Reading side-chain changes in a nanobody against ThiS

An aspartate on a loop just past a short helix is the landmark of this site on ThiS, a bacterial sulfur carrier protein. Its negative charge sits beside a nonpolar alanine and leucine, with a histidine-bearing strand nearby.

Target sequence: MARLSLTINGEAHSLELETPHVESLLVALDIPSQKGVAVAVDDRVVPRSQWASTPISNGQHIEIIRATQGG

Starting nanobody (VHH): DVQLVESGGGLVQPGGSLRLSCAASGRTSSIRGMGWFRQAPGKEREFVVAIYRSGITSDAVSLEGRFTISRDNAKNTVYLQINSLRPEDTAVYYCASATYSGVAPGVSVASADYWGQGTLVTVSS

The two are predicted to dock like this:
């Protein structure tokens, strides 16, 4: 278990994760790994294929976006 | 639909503690996370704490761990424990929920689908 301080979608969060990777964060937040979810770490888009292998650490900025534009 | 009802707000002394409750009803099985936000006079609503279906909690770093969320699944209720209260904690505290039909991921101002009416906490000097 690791306690991480992250900025998630502009809000500073402190939370515990078993594995400090992008995928573990999404699972902890109960965010489905389906199409239409995009993730960036420190302004760098992380493709879905790399979520499980992309580490995260204290102080990073995470953007999680659901692509739900009209129609 | 989900309905959220907050309670427990009031007047407290600096350094004191307070526990707020938020009871959820309706389609509670659709909830993937619940959290607390607050809005002080003249300021924007800000994130305080959240708890997710996974059981993981998160809290706002700026609040220095003084705010703790817990959940009673049998009552569909989340609680906000506020410790070491300061005058700047004076605000209306809102309970919010994010459901699977929400537009944005996570529990944030943009992602919350349902809000309570708020409960006022006043920390008097």

Nothing here is tested at the bench, so structures and binding effects are all model predictions. Residues are numbered sequentially along each chain, without an antibody numbering scheme.

At the start, the binder's Arg32, Arg53 and Tyr100 surround that aspartate, target Asp30. CDR2 covers target Ala28 and Leu29 and reaches the strand at His13 and Ser14, helped by framework residues Phe47 and Val61. In CDR3, Pro105 rests against target Ile31, Ile64, Ile65 and Arg66. Each variant is built on the running best and compared with it.

The first variant combines R32Q in CDR1 with G106A in CDR3. Arg32 lies against target Asp30, while Gly106 only grazes target Ile31. The modelled interaction is essentially unchanged, and the starting design stays. Gln32 still meets target Asp30 and hydrogen-bonds to its backbone and that of Leu29, while Ala106 finds no lasting partner. A neutral polar side chain seems able to stand in for this arginine.

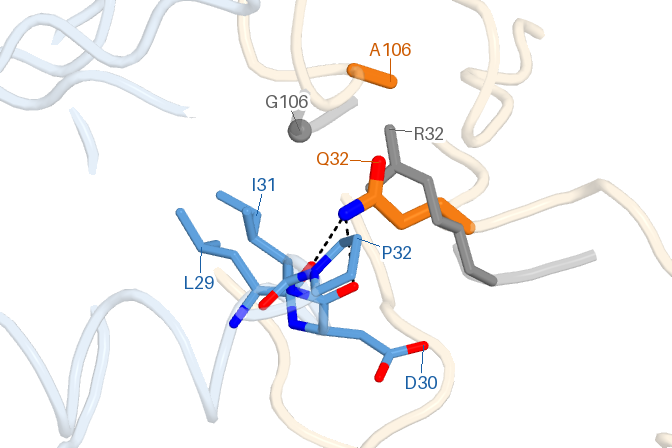
R32Q and G106A near target Leu29, Asp30, Ile31 and Pro32, with old side chains gray, new ones orange and target residues blue. Each close-up shows one of several predicted models, with close polar atoms joined by dashes; the text follows the consensus of the predictions, so the two can differ.

Y52V changes the CDR2 tyrosine that rests on target Leu29. The variant is inferior by the score and is dropped. It cannot be placed reliably on the target, so there are no new contacts to read. Valine is nonpolar but may be too short to reach the leucine.

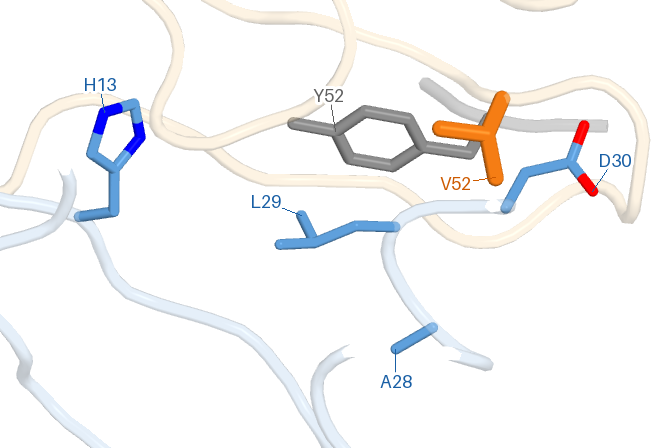
Y52V with target His13, Ala28, Leu29 and Asp30.

R32G comes with I56N, replacing the arginine against target Asp30 and the CDR2 isoleucine against target Ala28. Predicted binding stays about level, and neither change is kept. Gly32 has no stable contact, Asn56 still meets target Ala28, Ser54 loses its hydrogen bond, and Pro105 leaves target Ile64. The contacts do not explain why these losses cost so little.

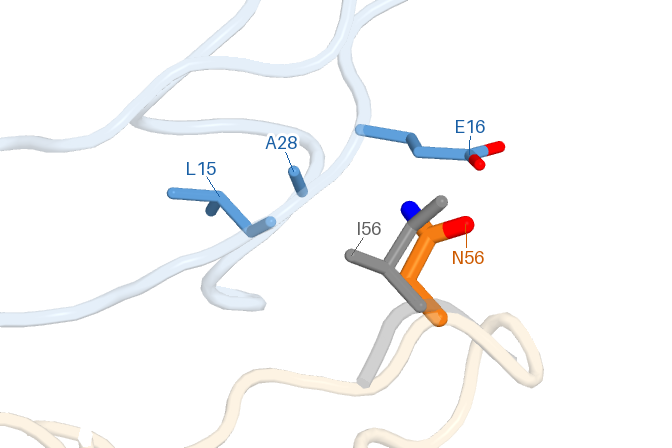
I56N with target Leu15, Glu16 and Ala28.

S54D and S58T alter two CDR2 serines. Ser54 hydrogen-bonds to the backbone of target Ala28, and Ser58 to target His13. The modelled interaction gets weaker, and no dependable pose emerges. Asp54 might be repelled by target Asp30, or the methyl of Thr58 might crowd the histidine, but the two effects cannot be separated.

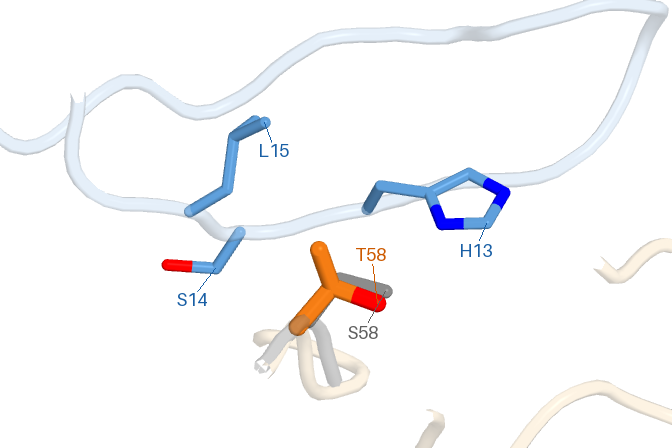
S58T with target His13, Ser14 and Leu15.

S54T on its own adds a methyl group to the serine that touches target Ala28 and bonds to its backbone. This is predicted to strengthen binding and becomes the running best. Thr54 keeps the hydrogen bond and leans on target Asp30, while Arg32 picks up target Pro32. Threonine probably suits the spot because it adds a little surface while retaining the hydroxyl.

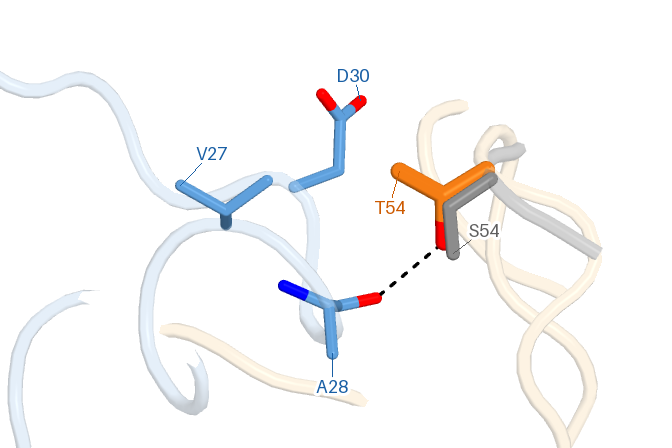
S54T with target Val27, Ala28 and Asp30.

T54S is paired with S101G in CDR3. Thr54 spans target Ala28 and Asp30, whereas Ser101 just brushes target Arg66. By the score the pair is inferior, and its placement is uncertain. Giving up the threonine methyl is a plausible cause, though this variant cannot tell us what the glycine does alone.

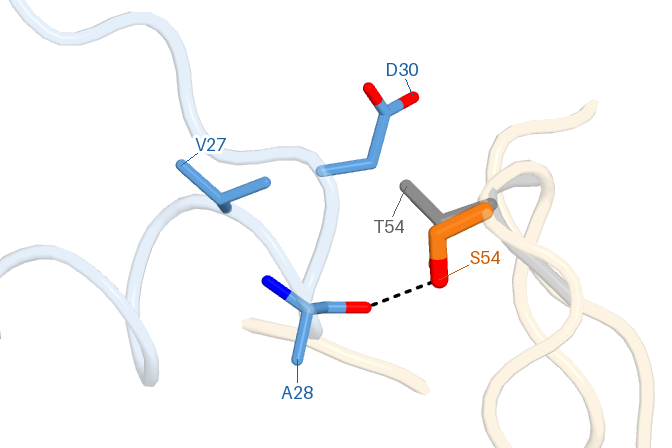
T54S with target Val27, Ala28 and Asp30.

S58N puts an amide where the serine sits against target His13 and hydrogen-bonds to it. The modelled interaction gets much weaker, with no trustworthy bound arrangement. Asparagine can also form hydrogen bonds, so the likely problem is geometry: its polar atoms reach farther out and need more room.

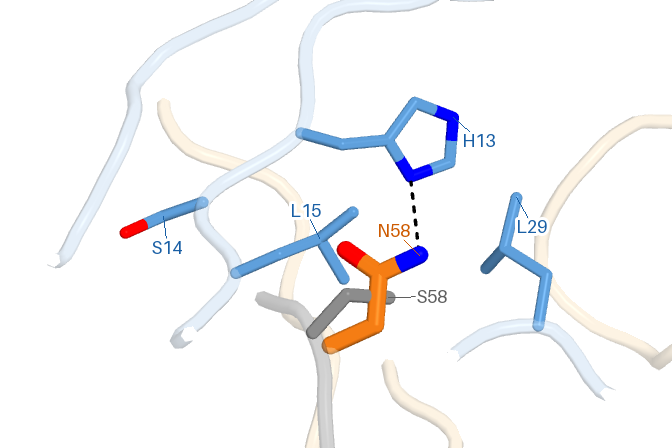
S58N with target His13, Ser14, Leu15 and Leu29.

Y52R exchanges the ring on target Leu29 for a long, positively charged side chain. It is predicted to weaken binding greatly, and the pose is unresolved. Arginine has ample reach, but holding its charge against a nonpolar leucine would probably cost it water without supplying a partner.

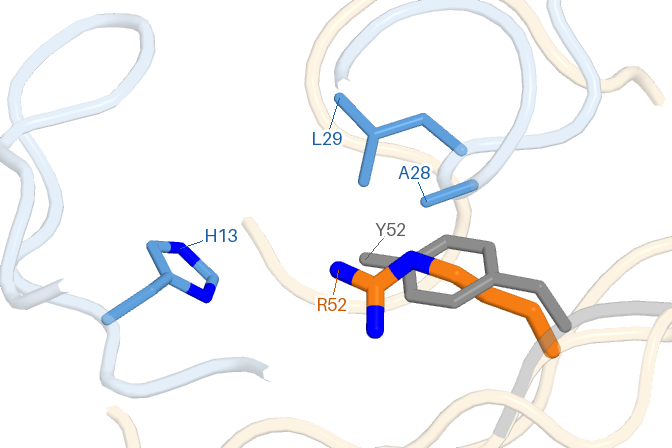
Y52R with target His13, Ala28 and Leu29.

I56E places a carboxylate where isoleucine covers target Ala28. The result is far inferior by the score and has no reliable structure. Since neutral asparagine is tolerated here in an earlier pair, charge looks a likelier culprit than polarity alone. Glutamate could be partly buried, or repelled by nearby target Glu16.

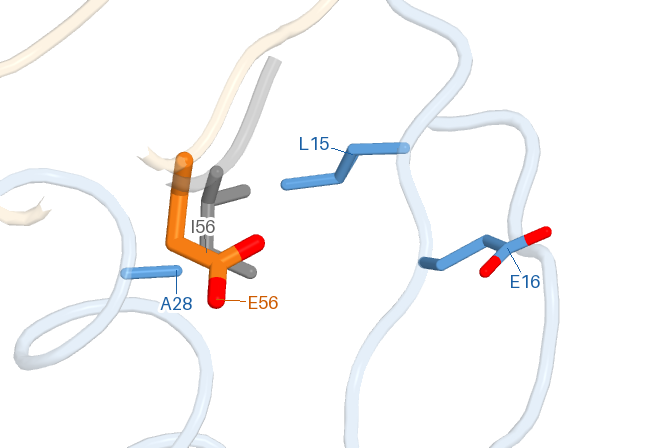
I56E with target Leu15, Glu16 and Ala28.

T54W and D59T are both in CDR2. Thr54 bonds to the backbone of target Ala28, while Asp59 forms a salt bridge with target Arg3 and a main-chain hydrogen bond with target Ser14. The modelled interaction weakens sharply, leaving no clear pose. Tryptophan trades a hydroxyl for a bulky ring and Thr59 lacks the charge, so either could be responsible.

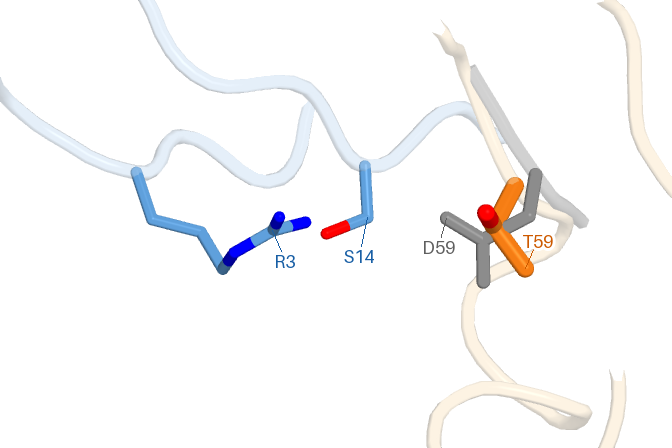
D59T with target Arg3 and Ser14.

Y52K with P105T changes the tyrosine on target Leu29 and the proline now on target Ile31 and Ile64. A large loss of binding is predicted, and the new contacts cannot be established. Both changes bring polar groups to nonpolar surfaces. Lysine may share arginine's difficulty at position 52, but its part is not isolated.

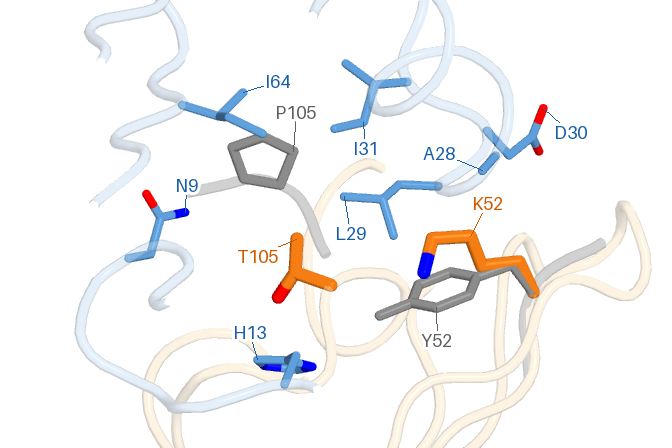
P105T and Y52K, laid onto the earlier design's pose, near target Leu29, Ile31 and Ile64.

T54V and P105A put small nonpolar side chains in place of the threonine bonded to target Ala28 and the proline against the two target isoleucines. This variant is far inferior by the score and has no settled placement. Valine matches threonine's shape but lacks its hydroxyl, while alanine gives up proline's surface and backbone constraint. Either loss could matter.

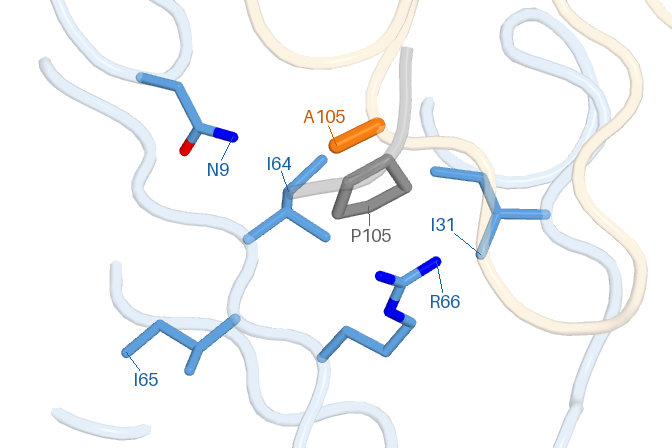
P105A with target Asn9, Ile31, Ile64, Ile65 and Arg66.

I56L is combined with G106F. Ile56 touches target Ala28, and Gly106 has no persistent contact. The modelled interaction gets stronger, so both changes join Thr54 in the running best. Leu56 covers target Ala28 and Leu29, and Ser58 shifts its packing from target His13 to Leu15. Phe106 has no steady partner. Leucine's different branching offers a visible explanation, although an effect of phenylalanine on loop shape cannot be excluded.

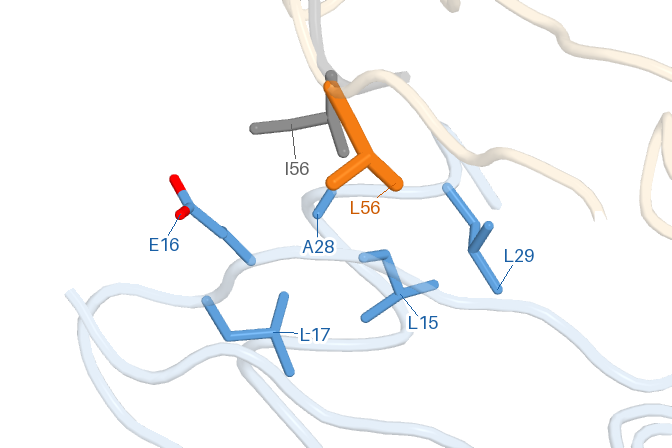
I56L with target Leu15, Glu16, Leu17, Ala28 and Leu29.

R53K and D59M alter the CDR2 residues that form salt bridges with target Asp30 and Arg3, respectively. Together they are predicted to weaken binding. Lys53 hardly reaches the aspartate, and Arg32 also loses a salt bridge to it. Met59 keeps only the main-chain bond to target Ser14. The binder's Glu64 engages target Arg3 and Ser14, and Tyr100 settles against target Asp30, but these gains apparently fail to replace the original charge pairs.

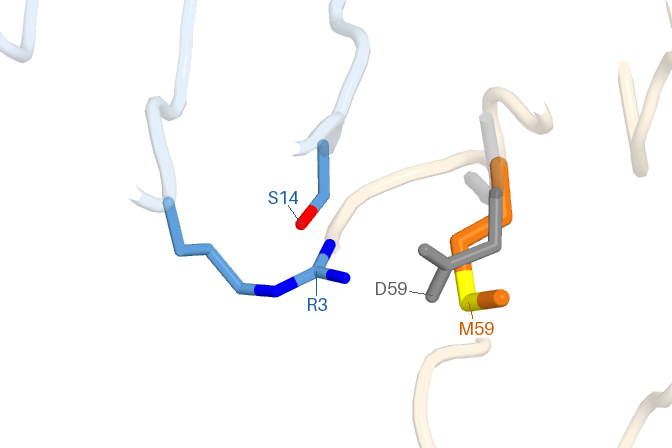
D59M with target Arg3 and Ser14.

A104D adds a charge at a CDR3 alanine with no regular target contact. The variant is inferior by the score. Asp104 only skims target Asn9, Phe106 gains target Leu29, and Arg32 loses a hydrogen bond to the backbone of target Asp30. An unpaired carboxylate at the interface edge may cost more than such a light contact returns.

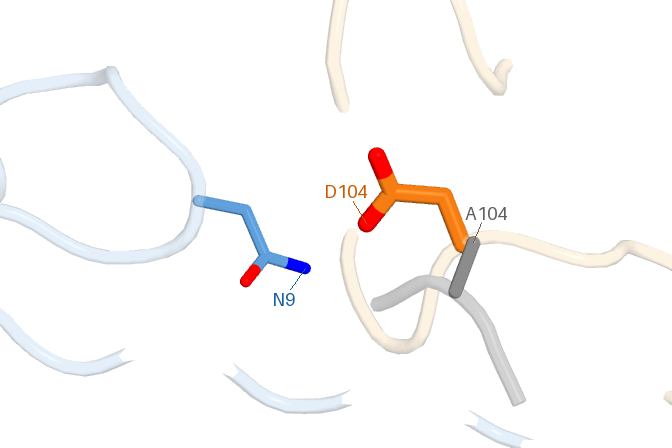
A104D with target Asn9.

Y52L and V103Q replace the tyrosine on target Leu29 and a CDR3 valine that lightly touches target Ile65 and Arg66. The modelled interaction gets weaker. Leu52 still meets the target leucine, and Gln103 makes only glancing contact with target Ile64, Arg66 and Ala67. The contacts explain little, though a preference for the broad aromatic ring would fit every change tried at position 52.

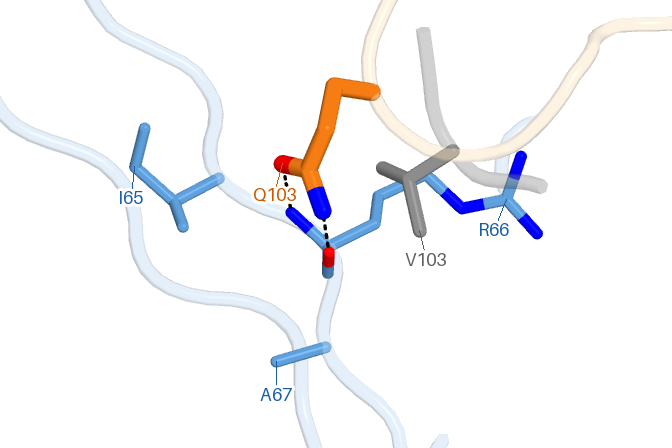
V103Q, with the old binder laid onto the new pose, near target Ile65, Arg66 and Ala67.

S58Y substitutes a phenol for the serine that bonds to target His13 and touches target Leu15. Predicted binding is much weaker, and no convincing pose is found. Along with the asparagine and threonine variants, this suggests a tight space that takes a hydroxyl and little else.

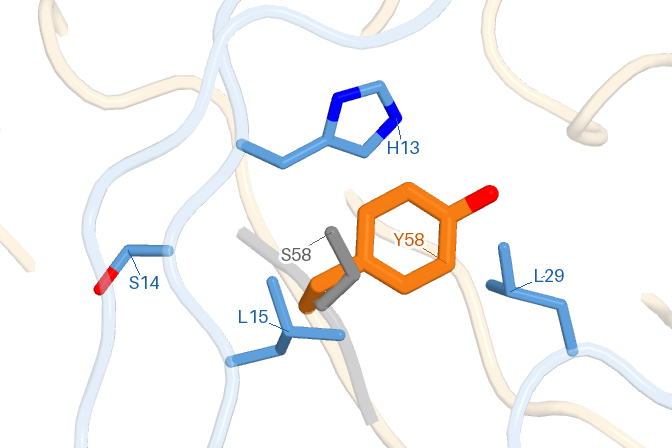
S58Y with target His13, Ser14, Leu15 and Leu29.

S101G, this time alone, removes a side chain that has no consistent contact in the running best. It is superior by the score and is carried forward. Gly101 merely grazes target Arg66, but Val107 gains target Ile8 and Asn9, and Val61 forms a main-chain hydrogen bond with target Ala12. Glycine may let CDR3 settle differently. The earlier loss with this change could reflect the accompanying T54S or the different background.

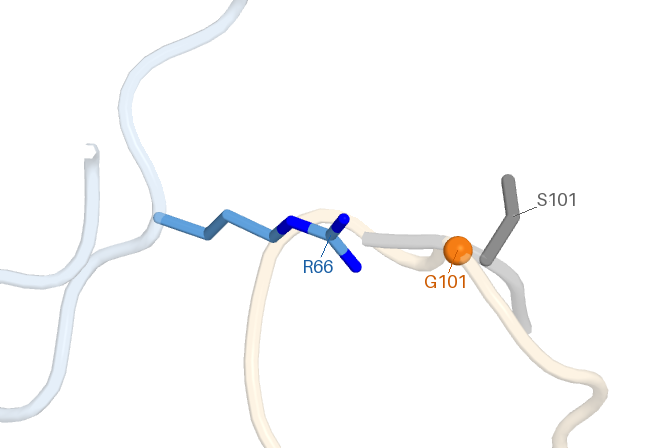
S101G with target Arg66.

A98K and V107F both lie in CDR3. Ala98 has no stable target contact, whereas Val107 nestles among target Ile8, Asn9, His13 and Leu29, with a backbone hydrogen bond to the histidine. The modelled interaction gets much stronger, and both changes are kept. Lys98 has no lasting partner, and Phe107 only brushes target Glu11. It is Phe106 that now occupies the valine's former patch, which suggests a rearranged loop. Arg32 gains a hydrogen bond to the backbone of target Leu29, and Tyr100 bonds to and rests on target Asp30, while Leu56 releases target Leu15 and Pro105 releases target Ile31. The benefit looks indirect and cannot be assigned to either change alone.

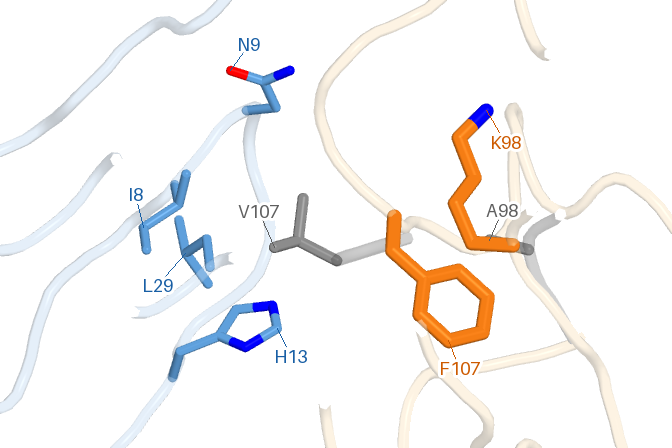
V107F and A98K with target Ile8, Asn9, His13 and Leu29.

That variant is the best overall. It carries S54T, I56L, A98K, S101G, G106F and V107F, is far superior to the start by the score, and has a confidently predicted interface.

Final sequence: DVQLVESGGGLVQPGGSLRLSCAASGRTSSIRGMGWFRQAPGKEREFVVAIYRTGLTSDAVSLEGRFTISRDNAKNTVYLQINSLRPEDTAVYYCASKTYGGVAPFFSVASADYWGQGTLVTVSS

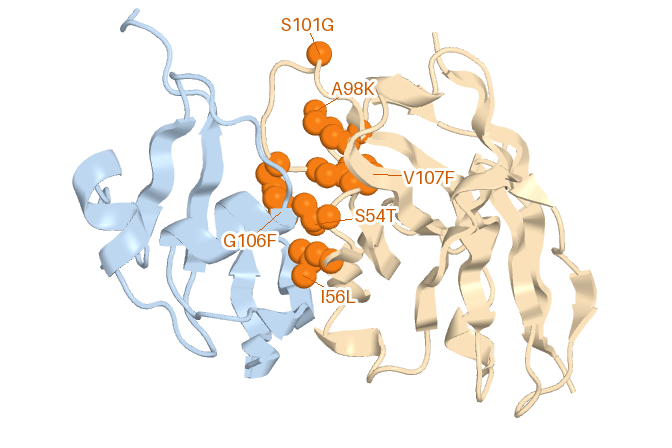
The whole final complex, with the target pale blue, the binder pale orange and side chains that differ from the start as orange spheres.

The predictions favor a binder that surrounds target Asp30 with hydrogen-bond donors and covers neighboring Ala28 and Leu29 with uncharged side chains. Binder Arg32 and Tyr100 serve the aspartate, although position 32 tolerates substitution in the starting background. Over the helix, the preferred set is an aromatic Tyr52, a small hydroxyl-bearing Thr54 and a nonpolar Leu56. Along the target strand, Ser58 is best left small for its bond to target His13, with Phe47 and Val61 alongside and Asp59 pairing with target Arg3. Keeping Arg53 and Asp59 is favored, though neither is tested alone.

In CDR3, the favored arrangement has Pro105 on target Ile64, Ile65 and Arg66, and Phe106 among target Ile8, Asn9, His13, Leu29 and Ile64. Backbone hydrogen bonds link Val103 to target Arg66 and Val109 to target Glu11. Gly101 and the Lys98 and Phe107 pair hardly touch ThiS and probably act through loop shape. The predictions argue against charge at binder positions 52, 56 and 104 and against anything larger than serine at 58. Less certainly, because the evidence comes from paired changes, they also argue against removing the hydroxyl at 54 or the proline at 105.